Side-chain replacements in a minibinder against a glutathione S-transferase domain protein

The starting design is a helical, 93-residue minibinder that sits across helices and loops of its target, a glutathione S-transferase N-terminal domain-containing protein from Gammaproteobacteria. All structures and binding outcomes here are computed, not measured.

Target sequence: MSVHRTPEQQKVVDQALQKFALYHFQGCPYCVRVRRAMARLNIDVPLKDIRLDRQAYDELVEGGGRKTVPCLRIEEDGHSTWLYESRDIIQYLDRQFGPNDGMHR

Starting design: NPRVRRAYEYIPYIREYAYLLAYYYNNEEYDEAKKYAVKLFELLGKVVAILDSLEDEEEYDNLMDSFFSVLDEYGGERFFFSAEIIELYAEAQ

The two are predicted to dock like this:
């Protein structure tokens, strides 16, 4: 079941999503796993297709360290964090945007 | 579900092509590796299309687990979806 939010809550989430980009490749099943998690979490993370967008490819190769997809870039206070591995990306997104059942334990 | 059954029928071929791609790439036989990158990624494209069509969560999870266990055996997403391997496939196009 996908996550439901009030319109006001969704606006806060949508603002927060502007700091993210998912680098992906269309035929990549691991990337599908991440996009399906985004649909379940009802978040529209900006996508960068490394095959169709040469700038996205160059950003991944030059900036991230590991040159793999899927990769989530997180921009905070002028700093980029590059998160790899579909499993770890999903876990991160679940912690940030999942149902609030104790996120600050 | 006949599409899910068809996807499972791809698994032996995906295993073979994943193994041969990894084998030839790691032995620096790049022309042979390109051939198996093409074969592998063409099948993965068909699997992605089937996965995108699935509404049943349990069917989706079971199919995904089966494919990823095969890919993980020979290097997983770190190998098969690295810039190097993706570029190898792009060069063969």

The binder's second and third helices cover the target from Phe25 to Arg36. Its fourth helix meets target Tyr30, Val69, Glu85 and Ser86, and its fifth lies by target Phe25, Tyr57 and Lys67. Each trial makes one replacement in the incumbent, the best binder so far.

Problem: Following R78E in helix 4, how does the binder compare with the starting design?

Solution: It is predicted to bind comparably. Arg78 forms a salt bridge with target Glu85 but sits near the positive target Arg66. Glutamate trades that repulsion for one with Glu85, so the effects may cancel.

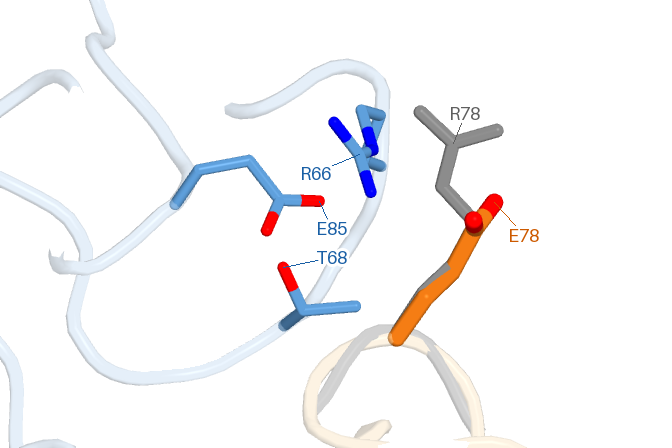
R78E, with the old side chain gray, the new one orange, and target Arg66, Thr68 and Glu85 blue. Only one of the repeated predictions is pictured each time, with dashes for its possible hydrogen bonds; a bond that most other predictions lack is treated as absent in the text.

Problem: Can the V48D variant, altered in helix 2, out-bind the incumbent?

Solution: No, it is predicted to fall far short. Val48 rests against target Gly27, Pro29 and Val32, whereas the aspartate variant cannot be placed reliably. Burying a charge on this nonpolar patch is probably costly.

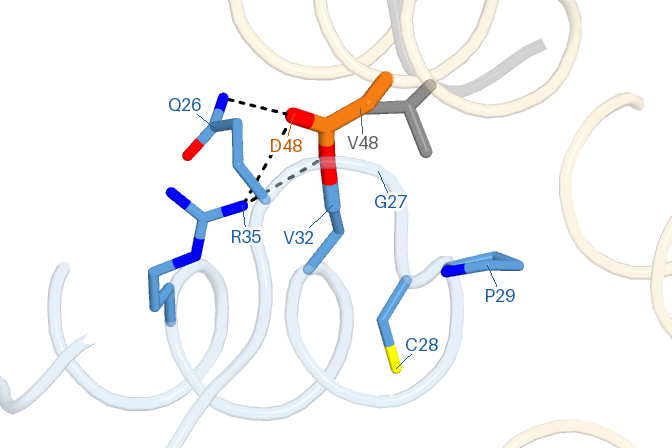
V48D beside target Gly27, Pro29 and Val32.

Problem: Is A83L, in helix 5, predicted to improve on the incumbent?

Solution: Yes, it is an improvement. Leucine keeps alanine's contacts with target Tyr57 and Lys67, including the backbone hydrogen bond to Lys67, and also reaches target Leu60, apparently filling a hydrophobic hollow. Nearby, binder Ile86 gains contact with target Ile50. A83L is carried forward.

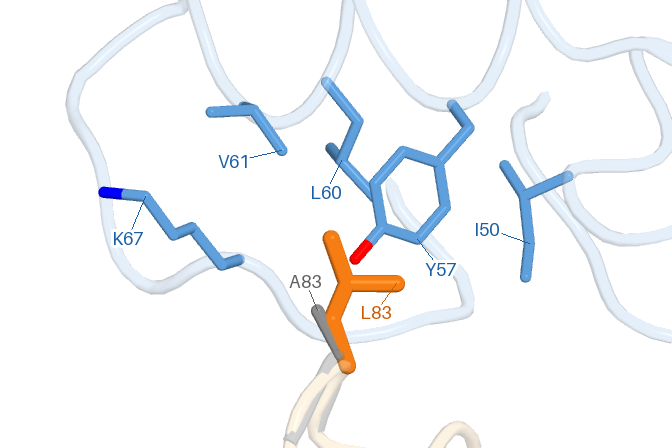
A83L among target Tyr57, Leu60 and Lys67.

Problem: Does E84D, in helix 5, help, hurt or make no difference?

Solution: It makes little predicted difference. Neither acid has lasting contact with the target.

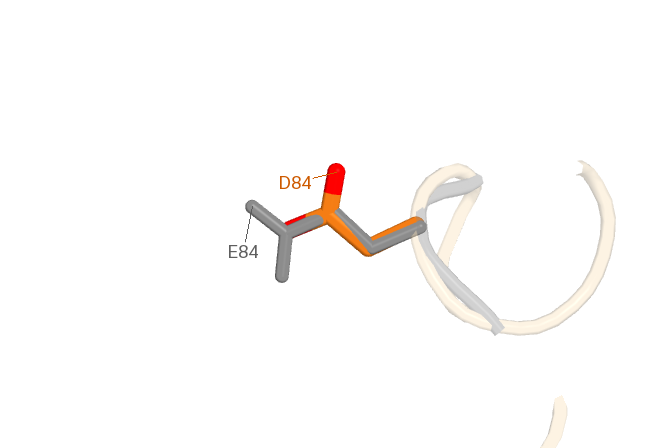
E84D, with no target residue near enough to draw.

Problem: What verdict would you give Y60W in helix 3?

Solution: Neutral; predicted binding is flat. Tyrosine leans on target Arg36, and the larger tryptophan extends to Val32 and Arg33 as well, without evident benefit.

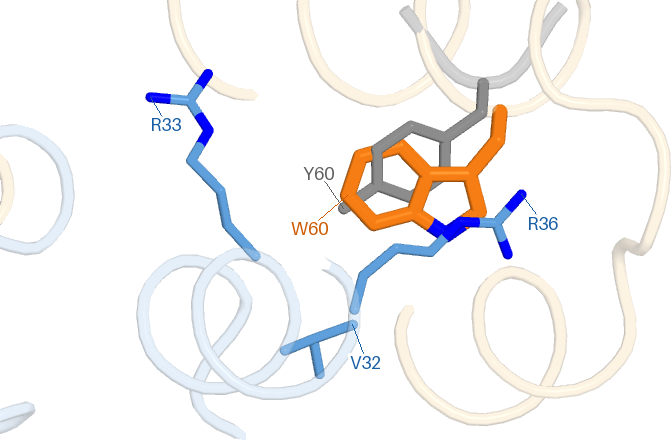
Y60W beside target Val32, Arg33 and Arg36.

Problem: Following Q93W at its C-terminus, how does the binder compare with the incumbent?

Solution: Modelled binding is comparable. Glutamine grazes target Arg51, while tryptophan lies against target Asp53, Arg54 and Tyr57 and hydrogen-bonds to the Ile50 backbone. Losses elsewhere may offset this: binder Arg78 loses its salt bridge, and binder Ile86 leaves target Ile50 and Arg51.

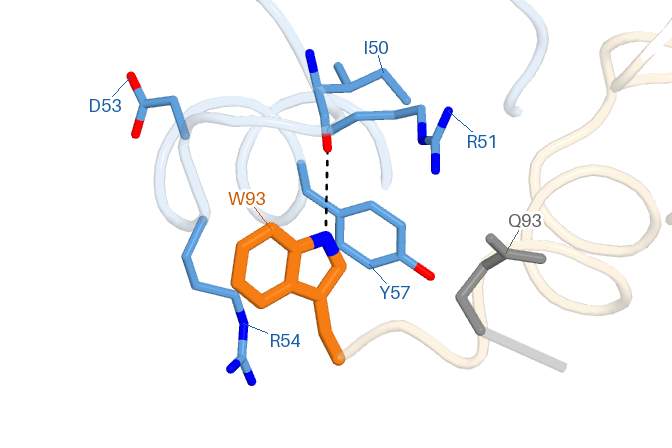
Q93W near target Ile50, Asp53, Arg54 and Tyr57, with the old binder overlaid on the new pose.

Problem: Can the D56A variant out-bind the incumbent?

Solution: No, a tie is predicted. Either residue at this loop position only brushes target Arg36, so the charge seems dispensable.

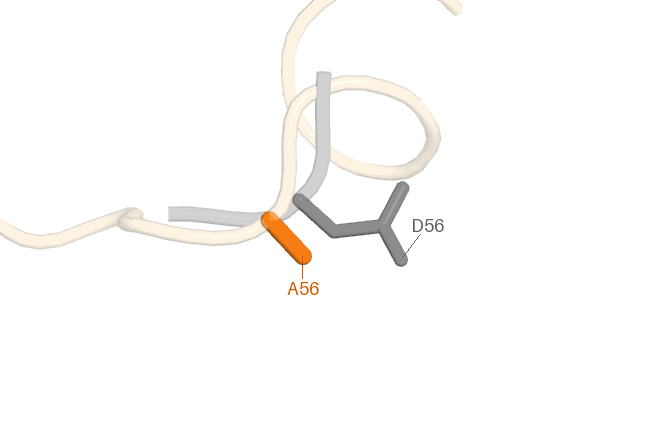
D56A, with no target residue within drawing range.

Problem: Is I86E, in helix 5, predicted to be an improvement?

Solution: No, it is roughly equal. Isoleucine touches target Phe25, Ile50 and Arg51. Glutamate gives up Phe25 but forms a salt bridge with Arg51, plausibly an even exchange.

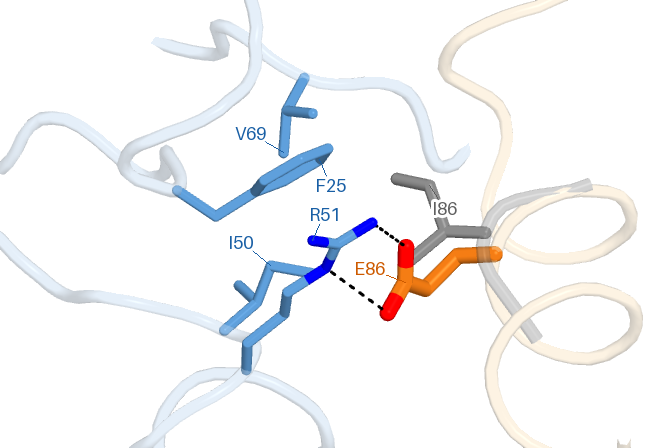
I86E among target Phe25, Ile50 and Arg51.

Problem: How would you rate the loop replacement E55T: helpful, harmful or neutral?

Solution: Neutral, by prediction. Both residues merely skim target Arg36, and binder Phe67 parts from target Pro29 at no apparent cost.

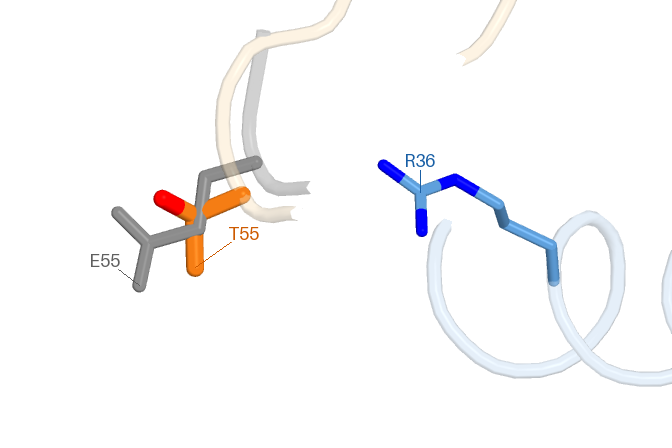
E55T near target Arg36.

Problem: What is your verdict on S82N, in the loop before helix 5?

Solution: Neutral; computed binding holds level. Serine lightly touches target Lys67 and Thr68. Asparagine settles against Thr68, seemingly too small a change to matter.

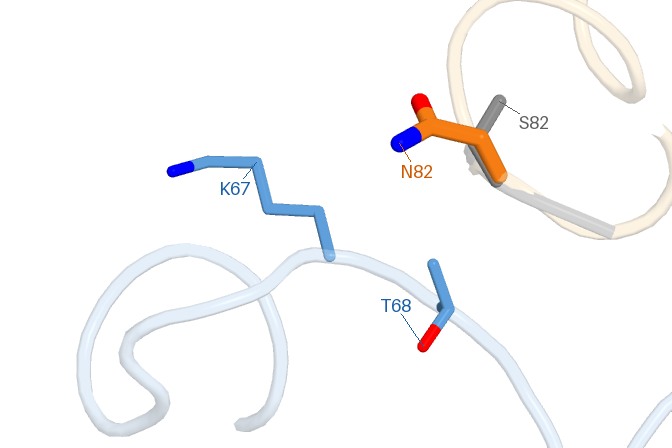
S82N beside target Lys67 and Thr68.

Problem: After L83I, how does the binder compare with the incumbent?

Solution: It is expected to bind comparably. Isoleucine retains target Tyr57, Leu60 and Lys67 and adds Val61, while binder Ile86 loses target Ile50. Either branched hydrocarbon appears to suit the hollow, and leucine stays.

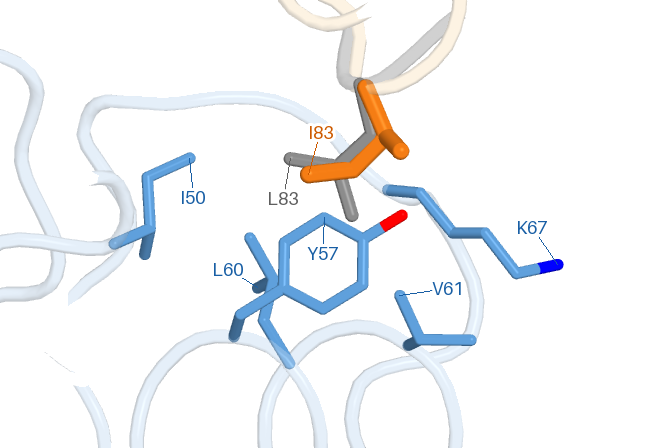
L83I among target Tyr57, Leu60, Val61 and Lys67.

Problem: Can E77Y, in helix 4, beat the incumbent?

Solution: No, predicted binding falls far short. Glu77 hydrogen-bonds to both the backbone and side chain of target Ser86. Tyrosine bonds to target Thr68 instead, and binder Asp72 loses its hydrogen bond to target Tyr30. The Ser86 bonds probably outweigh any repulsion between Glu77 and target Glu85.

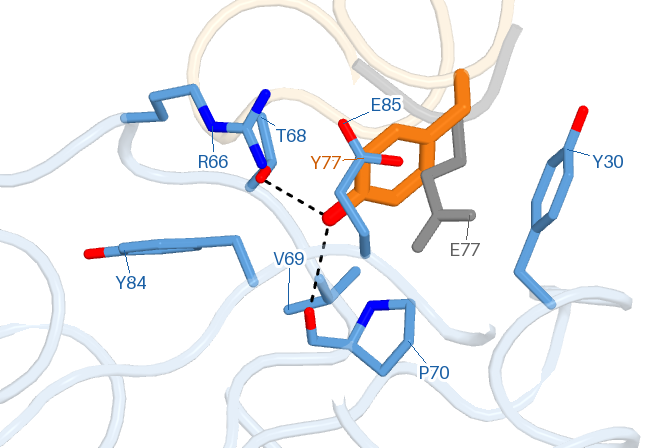
E77Y near target Tyr30, Thr68, Pro70 and Glu85.

Problem: Is E77M predicted to improve on the incumbent?

Solution: No, it is a large step backward. Methionine preserves contact with target Tyr30, Pro70 and Glu85 and adds Val69, but loses the bonds to Ser86. Packing seems a poor substitute for them.

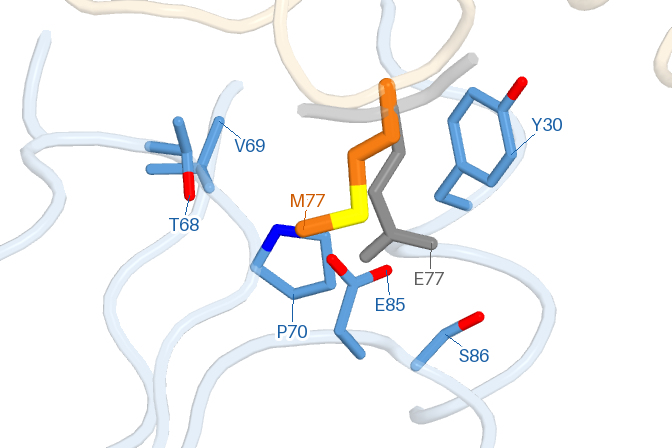
E77M near target Tyr30, Val69, Pro70 and Ser86.

Problem: Does L83K help, hurt or leave binding unchanged?

Solution: It hurts predicted binding. Lysine keeps the backbone bond to target Lys67 and touches Val61, but loses Tyr57 and Leu60. Binder Ile86 also slips off target Phe25 and Arg51. A charged tip likely suits the hollow poorly.

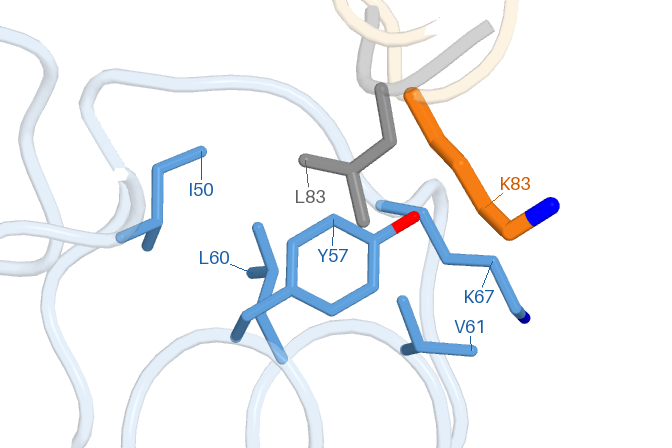
L83K among target Tyr57, Leu60, Val61 and Lys67.

Problem: What verdict would you give L83H?

Solution: Unfavourable; modelled binding goes down. Histidine meets target Tyr57, Val61 and Lys67 but misses Leu60, as alanine and lysine do. This suggests that nonpolar contact with Leu60 is what sets leucine and isoleucine apart.

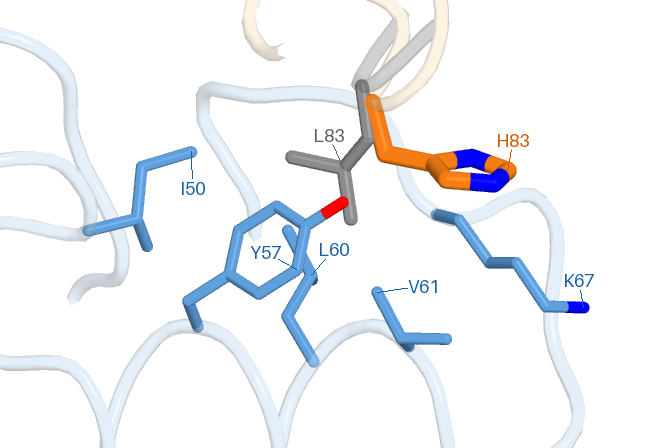
L83H among target Tyr57, Leu60, Val61 and Lys67.

Problem: Following E77L, how does the binder compare with the incumbent?

Solution: It is predicted to bind far worse. Leucine lies against target Tyr30, Thr68 and Pro70, but its side chain cannot hydrogen-bond to Ser86, again the likely cause. Binder Phe81 also loses its packing against target Val69.

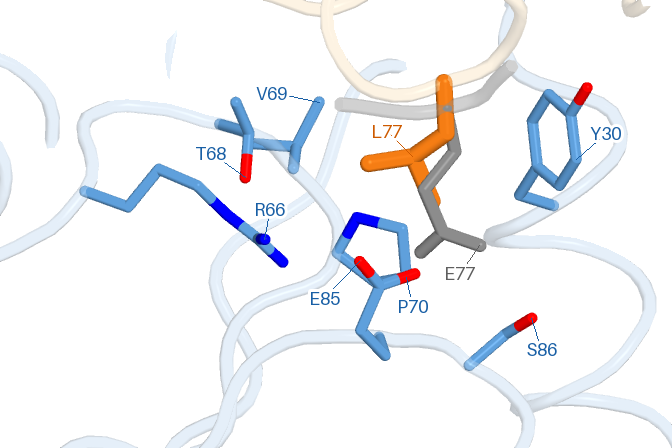
E77L near target Tyr30, Thr68, Pro70 and Ser86.

Problem: Can the Y89Q variant, altered in helix 5, out-bind the incumbent?

Solution: No, the prediction is a tie. Tyrosine rests on target Arg51 in the incumbent, and glutamine hydrogen-bonds to it instead, apparently to similar effect.

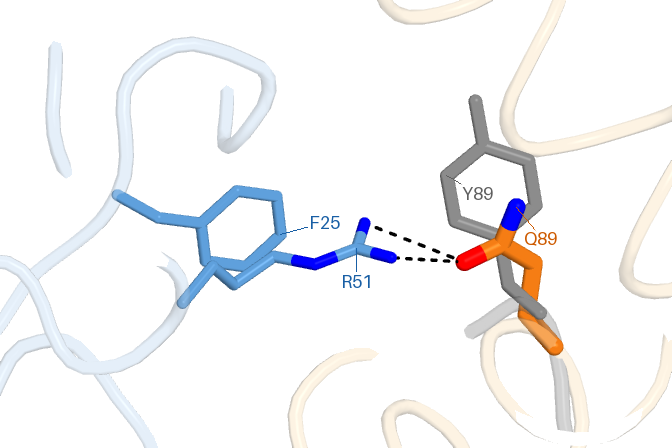
Y89Q beside target Phe25 and Arg51.

Problem: Is F68V, in helix 3, predicted to be an improvement?

Solution: Yes, it is. Phenylalanine covers target Pro29, Tyr30 and Arg33. Valine releases Pro29, as does binder Phe67, while binder Met64 gains target Pro29 and Val32. The smaller side chain may let the helix seat better. Binder Asp52 also forms a salt bridge with target Arg35, though that appears with R78E, E77Y and E77L too. F68V is kept.

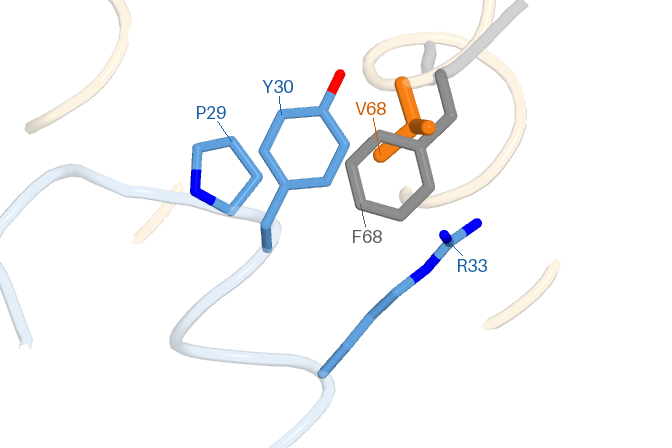
F68V beside target Pro29, Tyr30 and Arg33.

The best design overall carries A83L and F68V. It has a confidently modelled interface and is predicted to bind far better than the start.

Final design: NPRVRRAYEYIPYIREYAYLLAYYYNNEEYDEAKKYAVKLFELLGKVVAILDSLEDEEEYDNLMDSFVSVLDEYGGERFFFSLEIIELYAEAQ

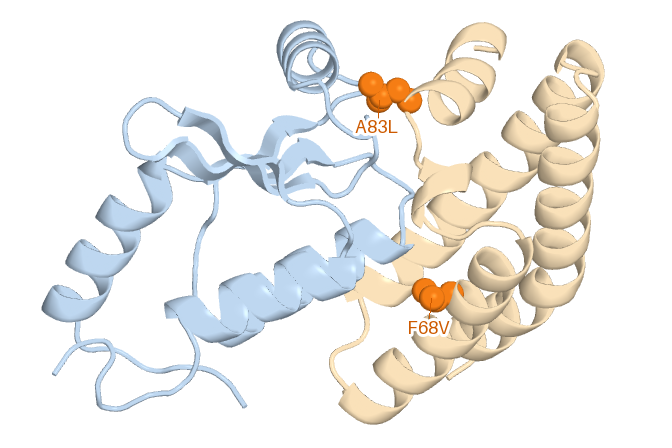
The final complex, with the target pale blue, the binder pale orange, and binder Val68 and Leu83 as orange spheres.

Against this target, the predictions favour glutamate at binder position 77, hydrogen-bonded to target Ser86, and a nonpolar residue such as valine at 48, against target Pro29 and Val32. They prefer leucine or isoleucine at 83, reaching target Leu60, and valine over phenylalanine at 68. Binder Phe81, lying among target Phe25, Pro29 and Tyr30 with a backbone bond to Val69, also looks central, although no trial tests it.

The replacements to avoid are aspartate at 48, tyrosine, methionine or leucine at 77, and, less severely, lysine or histidine at 83. Those tried at binder positions 55, 56, 60, 78, 82, 84, 86, 89 and 93 leave predicted binding about level, even where they add contacts.